Student: An aspartate sits beside a largely nonpolar stretch of sheet on our target, an IS110 family transposase. What does a minibinder put against that surface?

Target sequence: MEQNEVILGVDTHLDTHVGAVISDTGRLLGTLSVSTDTAGYFELLTWANSFGQLRRSGVEGTGTYGAGLARVLRDHEIDVFEVNRPDRAMRAMSQRQLKVGTAGAA

Starting binder: MSRLERIRERLAQMNTEGYEVEFIVDEDGVGLFMRAPDDEDPDTAEAIYVAYRVFVARIEEEAQ

Folding the sequences together gives this model.
């Protein structure tokens, strides 16, 4: 039988990428910070696959800081989902509440 | 069972230990609200949020 699938989510920055892996039931399995370079991308990919079968990954900024990682993931036949979030360049470092851009209205 | 009910059922079975995660499901789609612990690194919390966005997308796709 196949290994359990896992999902990788990645927050991207100029110098670092942070990855989080969740199981197919949503359990957080681990997090890792890597350099924003080819060695870091492969480190993240290898690490994520240590938890299970990686088929899908979310990456923010696939046209900017995340473009290199997105290319590496796609070259390894992983589906890459571009995840949008609010502009964070000017955000206070203490903000801990994440919001989803839902319709919200009842 | 309707598509919305299938999506809600799948989301209710999630195991999100350590994170407060809430899903808002309506005819327009699935909204995700997440609150990380106060001492969590913001970049780590963002990575986790991104992973949950992919999970939601997968469930929406499977419910088609």
């Amino acid at each position: 039988m196949e290994q359990n699938e896992v999902i990788l989510g990645v927050d991207t920055h100029l110098d670092t990428h942070v990855g989080a892996v969740i199981s197919d039931t949503g359990r957080l399995l681990g997090t890792l910070s890597v350099s924003t370079d080819t060695a870091g991308y492969f480190e993240l990919l290898t690490w994520a696959n240590s938890f299970g079968q990686l088929r899908r990954s979310g990456v923010e900024g696939t046209g900017t800081y995340g473009a290199g990682l997105a290319r590496v993931l796609r070259d390894h036949e992983i589906d890459v989902f571009e995840v949008n979030r609010p502009d964070r360049a000017m955000r206070a470092m203490s903000q801990r509440q994440l919001k989803v851009g839902t319709a919200g209205a009842a | 069972m309707s598509r919305l009910e299938r999506i809600r059922e799948r989301l209710a079975q999630m195991n999100t230990e350590g994170y407060e995660v809430e899903f808002i499901v309506d005819e327009d789609g699935v909204g995700l609200f997440m609150r990380a612990p106060d001492d969590e690194d913001p970049d780590t919390a963002e990575a986790i949020y991104v992973a949950y966005r992919v999970f939601v997308a997968r469930i929406e796709e499977e419910a088609q």

Tutor: Its second helix. Binder A47, V50, A51 and V54 lie along the sheet, while D43 and E46 sit near that aspartate, target D11. Every structure and every effect on binding here comes from computed predictions, with nothing measured.

Student: The first round swaps three binder residues, D43F/A47I/V50H. D43 hydrogen-bonds to target H13, A47 rests on target V18 and G19, and V50 covers target G9, G58 and V83. Better, worse or tie?

Tutor: Far worse, as predicted, so the starting design remains the current lead. The binder shifts and F43 has no steady partner. I47 adds target A20, while H50 trades target G58 for V10 and D11. Larger side chains may keep the helix from seating closely.

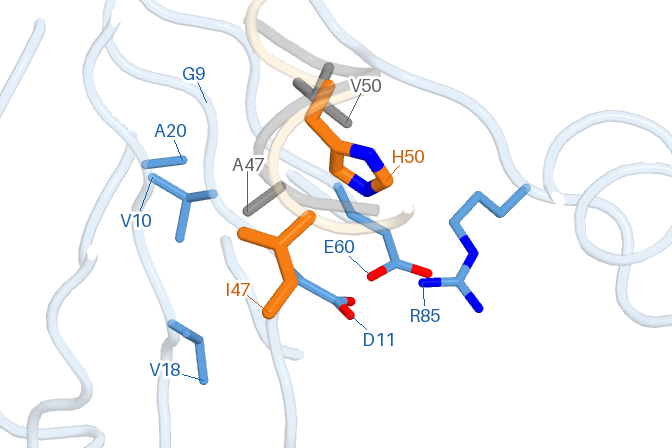
V50H and A47I near target G9, D11, V18 and A20, with old side chains gray, new ones orange and target residues blue. Here and below, any dashes link polar atoms that lie close in one sampled model; the description keeps to bonds found in a majority of the models.

Student: In F33L/E46A/Y49M, the old F33 touches target Q97 and K99, E46 forms a salt bridge with target R85, and Y49 meets target L98. Which binds more strongly, variant or current lead?

Tutor: The lead, by a wide predicted margin. The variant can't be placed reliably, so its contacts are unknown. Losing two aromatic rings and a salt bridge together may remove too much support.

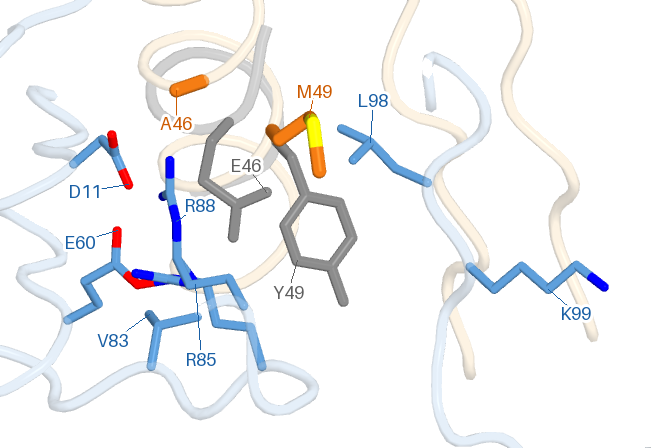
E46A and Y49M laid onto the earlier pose, near target D11, R85 and L98.

Student: Is D38A/D43K/Y49R/F55Y worth it? D38 grazes target R96, D43 and Y49 meet target H13 and L98 respectively, and F55 lies against target I7, I22 and T25.

Tutor: Probably not; binding is predicted to fall sharply. No trustworthy pose emerges, so contacts can't tell us which swap is responsible.

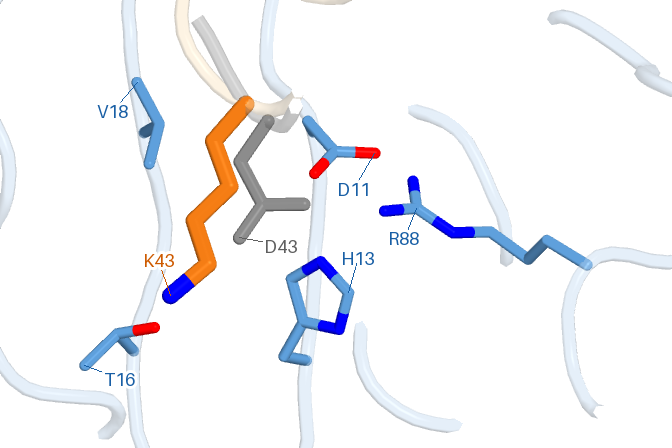
D43K laid onto the earlier pose, near target D11, H13 and T16.

Student: How would you tag L32D/Y49K/E61P? L32 brushes target K99 and T102, Y49 touches target L98, and E61 pairs with target R56.

Tutor: Worse, by prediction. In a shifted pose, D32 meets target P86, while K49 and P61 hold nothing steadily. The lost salt bridge may matter, as may putting a proline, which lacks a backbone NH, into a helix.

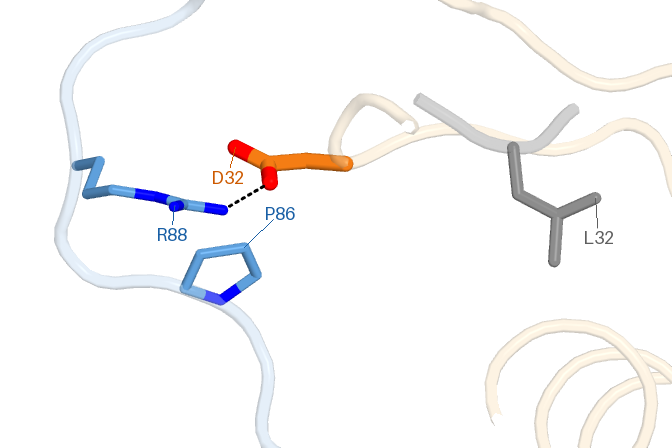
L32D near target P86 and R88, with the old binder laid onto the new pose.

Student: Rank N15D/E46R/I48V/E60A against the current lead. N15 skims target G26 and R27. E46 pairs with target R85 but sits near the target's acidic D11 and E60. I48 covers target A20, L28 and T31, and the binder's own E60 has no steady contact.

Tutor: The variant is predicted to be stronger and becomes the current lead, with all four swaps kept. The pose shifts, and R46 forms a salt bridge with target D11, although target R85 is still close. D15 makes backbone hydrogen bonds with target T25 and R27, and both binder D15 and E17 pair with that arginine. V48 keeps target A20 and L28. Better charge matching at two places is a plausible reason, though no swap is isolated.

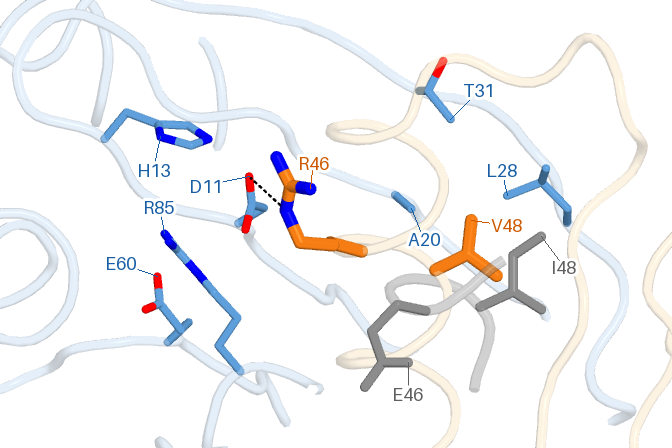
E46R and I48V near target D11, A20, L28 and R85.

Student: Would D15L/Y19R/R46Q/E61K pay off? D15 holds target T25 and R27, Y19 grazes target L28, R46 pairs with target D11, and E61 now has no steady partner.

Tutor: Probably not; a large drop in binding is predicted. The binder moves, with L15, R19 and K61 unengaged. Q46 still touches target D11 but has no charge to pair with it. Giving up both the loop contacts and that salt bridge likely explains the fall.

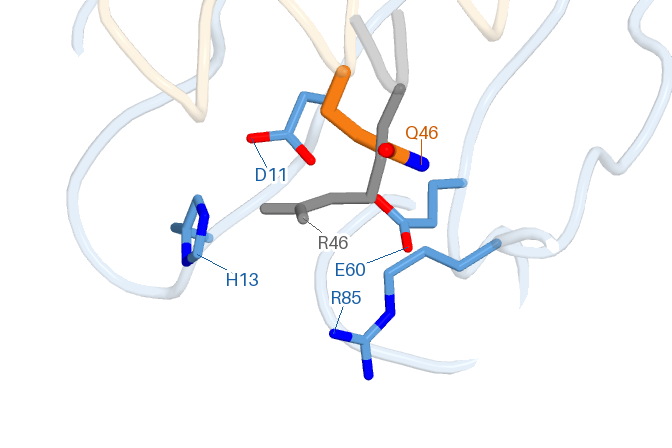
R46Q near target D11, H13, E60 and R85.

Student: Take L32V/Y52P/F55Y. L32 brushes target M90, Y52 rests on target I22 and hydrogen-bonds to the target's G26 backbone, and F55 covers target I7, I22 and D24 through G26. Better, worse or tie?

Tutor: Much worse in the prediction, with no dependable pose. Proline is a reasonable suspect, since it removes the ring and can disrupt the contact helix, but it isn't tested alone.

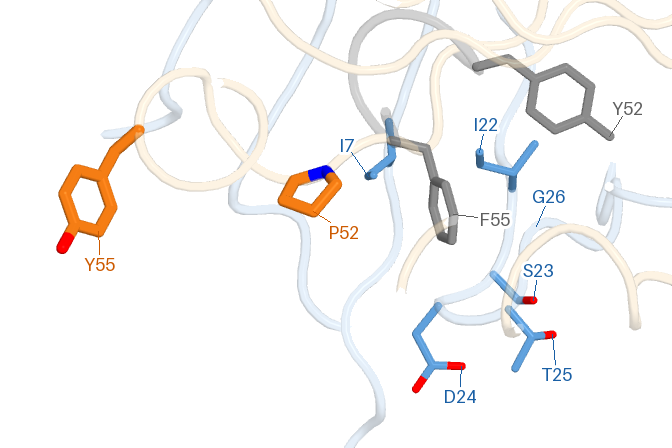
F55Y and Y52P laid onto the earlier pose, near target I7, I22 and G26.

Student: Which is stronger, the current lead or M34T/V48L/A51N? M34 has no lasting contact, V48 touches target A20 and L28, and A51 sits against target I22.

Tutor: The lead is predicted to bind more strongly. N51 adds target I7 and hydrogen bonds to the target backbone at G9 and A20, yet L48 only skims its neighbors and T34 stays unengaged. The new bonds may not repay the cost of fitting a larger, polar group against the sheet.

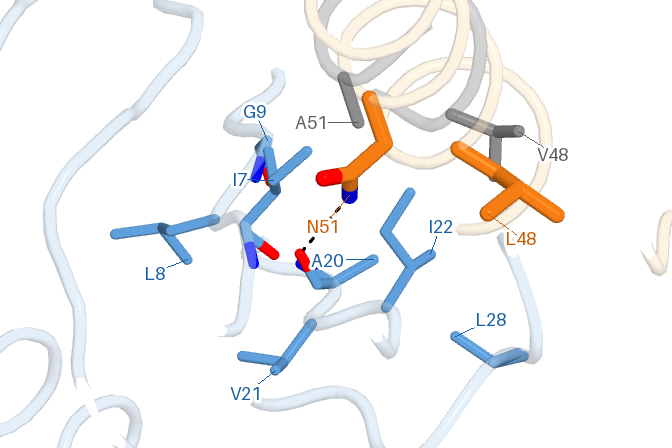
A51N and V48L near target I7, G9, A20, I22 and L28.

Student: Is there a case for L11H/M14I/D15S/A47F? L11 has no steady partner, M14 grazes target T25 and G26, D15 holds target T25 and R27, and A47 lies on target V18 and G19.

Tutor: Probably not; predicted binding falls steeply, and the pose is uncertain. Serine can't keep the salt bridge to target R27, and phenylalanine may be too large for the alanine's place.

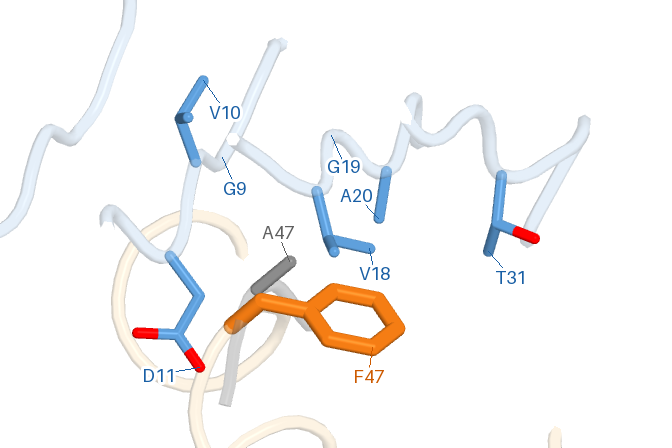
A47F near target V18, G19, A20 and T31.

Student: What tag does E22I/A51F/E61F get? Of the old residues, only A51 has a steady contact, with target I22.

Tutor: Far worse, as computed. There is no reliable pose to inspect, but a ring at binder position 51 could plausibly push the helix off the sheet.

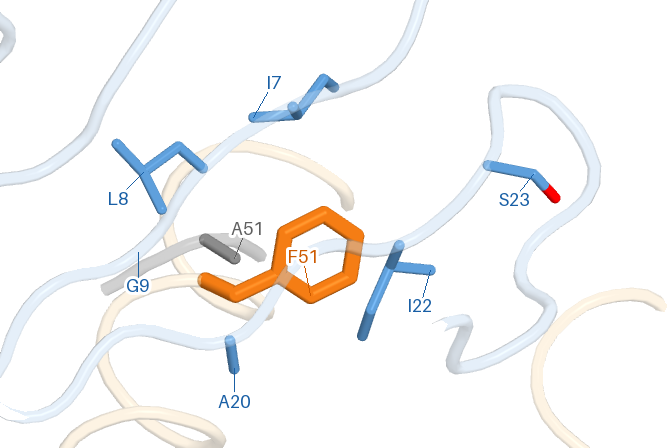
A51F near target I7, G9, A20 and I22.

Student: How does I24Q/T44Y/A51D rank against the current lead? I24 holds nothing steadily, T44 touches target T31, and A51 touches target I22.

Tutor: The lead is expected to bind far more strongly. The variant's placement is unresolved. Burying a charge beside the target's isoleucine would be costly, though the bulky tyrosine may contribute.

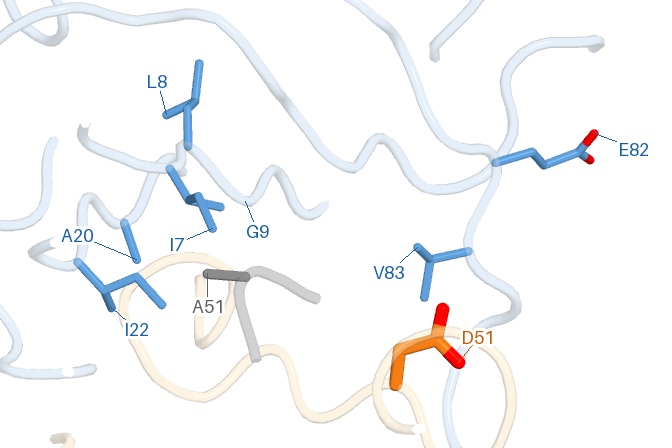
A51D laid onto the earlier pose, near target I7, A20 and I22.

Student: Is M14Y/F33N/D43K/Y52R worthwhile? M14 skims target T25 and G26, F33 now lacks a steady contact, D43 bonds to target H13, and Y52 holds target I22 and G26.

Tutor: Probably not; binding is predicted to weaken. Y14 hydrogen-bonds to target G26, N33 meets target M93, and K43 reaches target T16 and V18. But R52 hardly touches target I22, and binder D15 loses its backbone bonds and salt bridge. Those losses at the target loop may outweigh the gains.

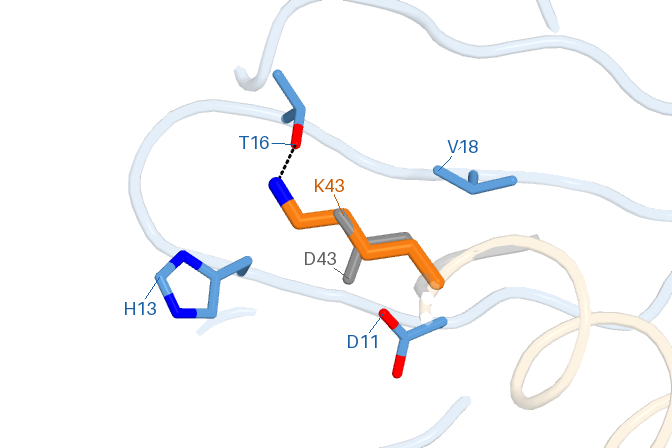
D43K near target D11, H13, T16 and V18.

Student: In R8S/T44V/A51L, R8 has no steady partner, T44 meets target T31, and A51 meets target I22. Better, worse or tie?

Tutor: Predicted to be far worse. S8 stays free, V44 keeps target T31, and L51 touches target I7 through G9 and A20 through I22. Meanwhile binder V48 loses target A20, and binder Y52 loses target G26. Leucine may act as a wedge, gaining contacts at its neighbors' expense.

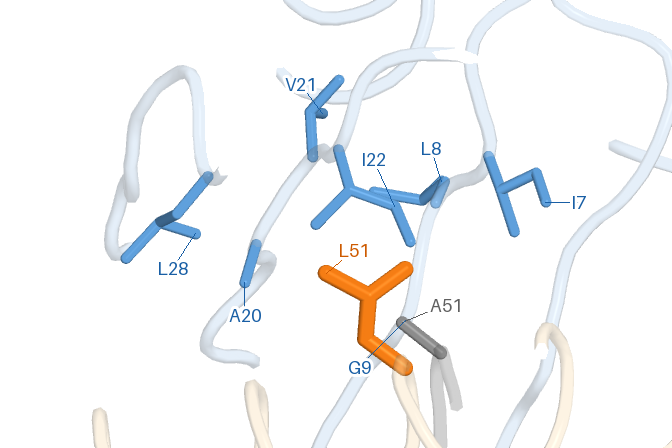
A51L near target I7, L8, G9, A20, V21 and I22.

Student: Compare D15E/M34L/T44Y/R46K with the current lead. D15 holds target T25 and R27, M34 is unengaged, T44 touches target T31, and R46 pairs with target D11.

Tutor: The lead has the stronger predicted binding. In a shifted pose, E15 keeps target T25 but loses R27, and K46 touches target D11 without a salt bridge. Y44 adds target V18, and L34 grazes target M90. Both charges are preserved, so side-chain length and shape seem to matter too.

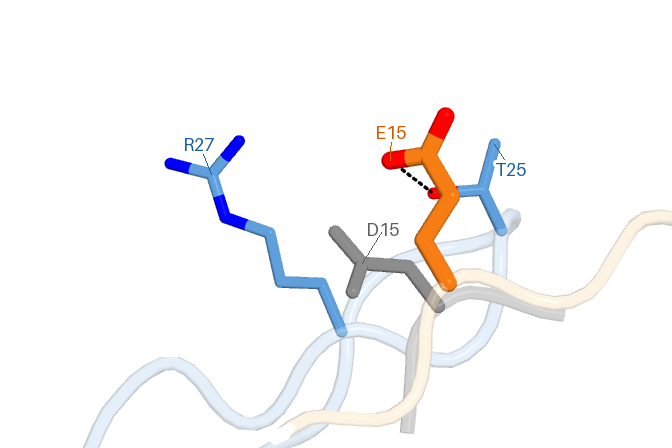
D15E near target T25 and R27, with the old binder laid onto the new pose.

Student: Is A12E/V50I/F55Y/R58M worth it? A12 has no steady contact, V50 covers target G9, G58 and V83, and F55 covers target I7, I22 and the adjoining loop. R58 pairs with target E5, bonds to the target's D24 backbone and lies against target R56.

Tutor: Not for binding; essentially no change is expected, so the lead stays. E12 is free, I50 adds target D11, and Y55 bonds to the target's D24 backbone. M58 rests on target I7 and R56, shedding the arginine's polar bonds along with a like-charge pairing. Gains and losses may cancel.

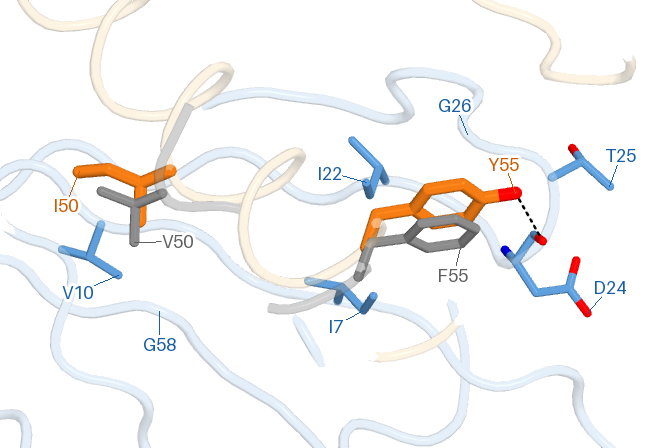
F55Y and V50I near target I7, I22, D24 and G58.

Student: How would you tag R8N/E22D/I24H? None of these binder residues touches the target steadily.

Tutor: Worse, by prediction. The replacements make no steady contact either, but the pose moves and binder E17 loses its salt bridge to target R27. The contacts don't explain that shift.

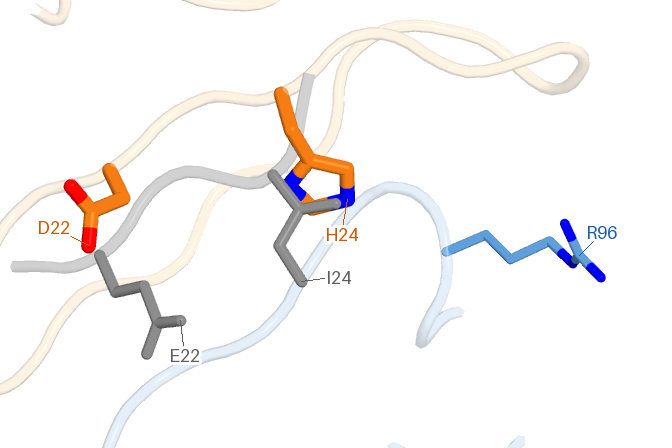
I24H and E22D with target R96, the old binder laid onto the new pose.

Student: Rank D43R/F55Y/A57R against the current lead. D43 bonds to target H13 near the like-charged target D11, F55 covers target I7, I22 and the adjoining loop, and A57 grazes target F81.

Tutor: The variant is predicted to bind more strongly and becomes the current lead. With the pose adjusted, R43 forms a salt bridge with target D11, hydrogen-bonds to the target backbone at D11 and T16, and rests on target V18. R57 lies against target F81, while Y55 keeps most of the old ring's contacts. Turning repulsion into attraction at the aspartate probably helps, though the three swaps share the result.

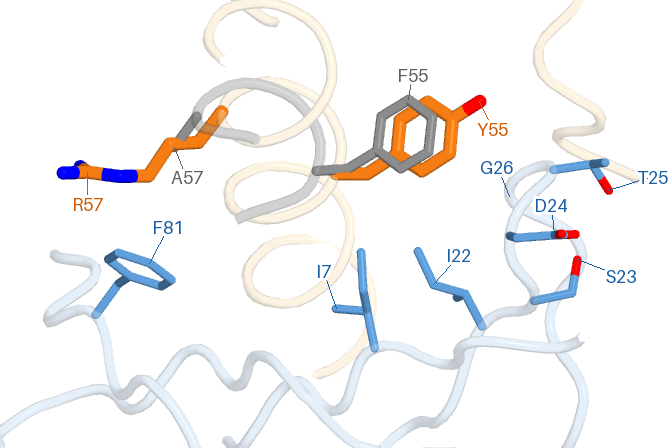
F55Y and A57R near target I7, I22, T25 and F81.

Student: Would R43S/R46E/V50I/R57A help? R43 and R46 both pair with target D11, V50 covers target G9, G58 and V83, and R57 touches target F81.

Tutor: Probably not; binding is expected to fall. The pose shifts, S43 hydrogen-bonds to target D11 and H13, and I50 adds target D11. However, E46 brings negative charge near target D11 and E60, and A57 loses target F81. Removing both salt bridges to the aspartate is a likely cost.

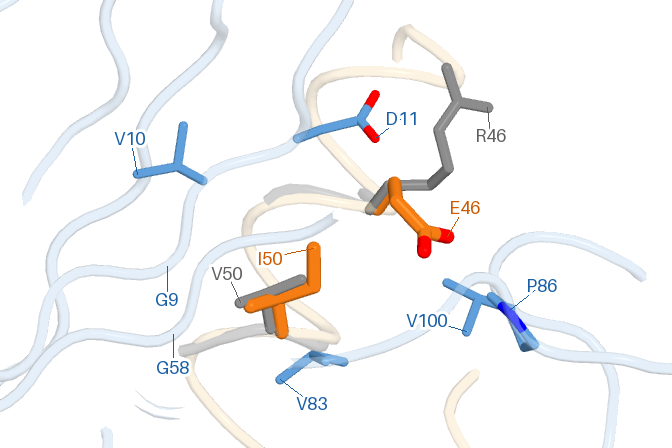
V50I and R46E near target G9, D11, G58 and V83.

Student: Take L11F/D15E/D26N/F33R. L11 and F33 lack steady partners, D15 holds target T25 and R27, and D26 pairs with target R96. Better, worse or tie?

Tutor: Far worse, as predicted. The binder shifts, E15 only brushes target R27 and L28, and F11 and N26 hold nothing steadily. R33 reaches target L98, which apparently can't make up for the lost loop bonds and salt bridges.

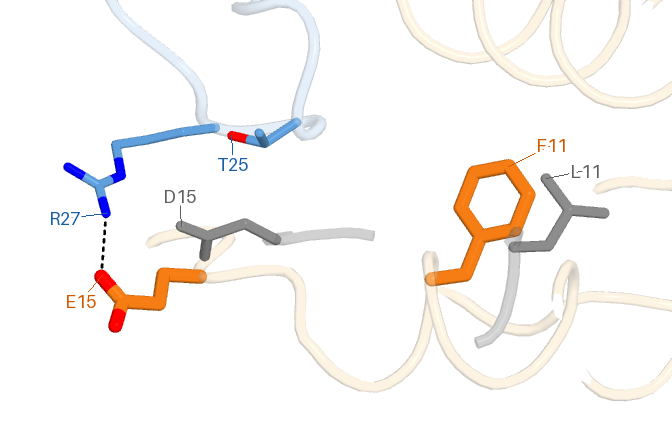
D15E and L11F near target T25 and R27.

Student: Which design comes out best overall?

Tutor: The one carrying N15D/E46R/I48V/E60A and D43R/F55Y/A57R. Its predicted binding is far better than the starting design's, and its interface is modelled with confidence.

Final binder: MSRLERIRERLAQMDTEGYEVEFIVDEDGVGLFMRAPDDEDPRTARAVYVAYRVYVRRIAEEAQ

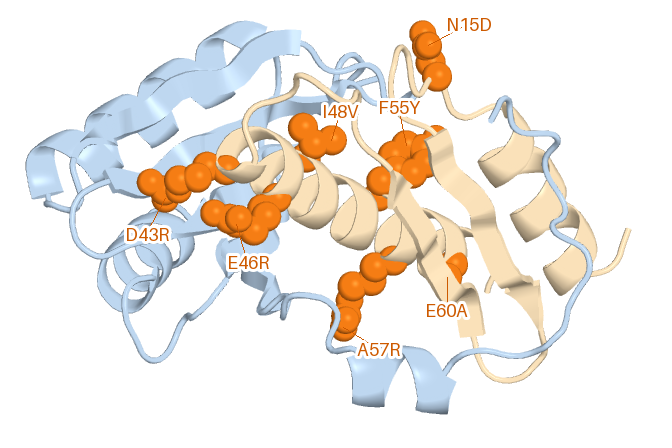
The whole final complex, with the target pale blue, the binder pale orange and side chains that differ from the start as orange spheres.

Student: So what does this target want from a binder?

Tutor: The predictions favor a helix lying close against the sheet, with polar anchors around it. Since the swaps come in groups, each position's preference is an inference. Binder positions 47 and 51 appear to need small side chains, as every variant replacing either alanine fares worse. Around them, binder V48, V50, V54, Y52 and an aromatic ring at 55 cover the target's nonpolar I7, I22, L28, F81 and V83.

For anchors, the predictions favor arginines at binder 43 and 46 facing target D11, and aspartate at binder 15 holding the target loop at T25 and R27. Binder E17 and D26 add salt bridges to target R27 and R96 respectively. The predictions argue against bulk or charge beneath the helix, proline within it, and acids facing target D11. Even swaps that keep the charge deserve caution, because glutamate at binder 15 and lysine at 46 both lose their modelled salt bridges.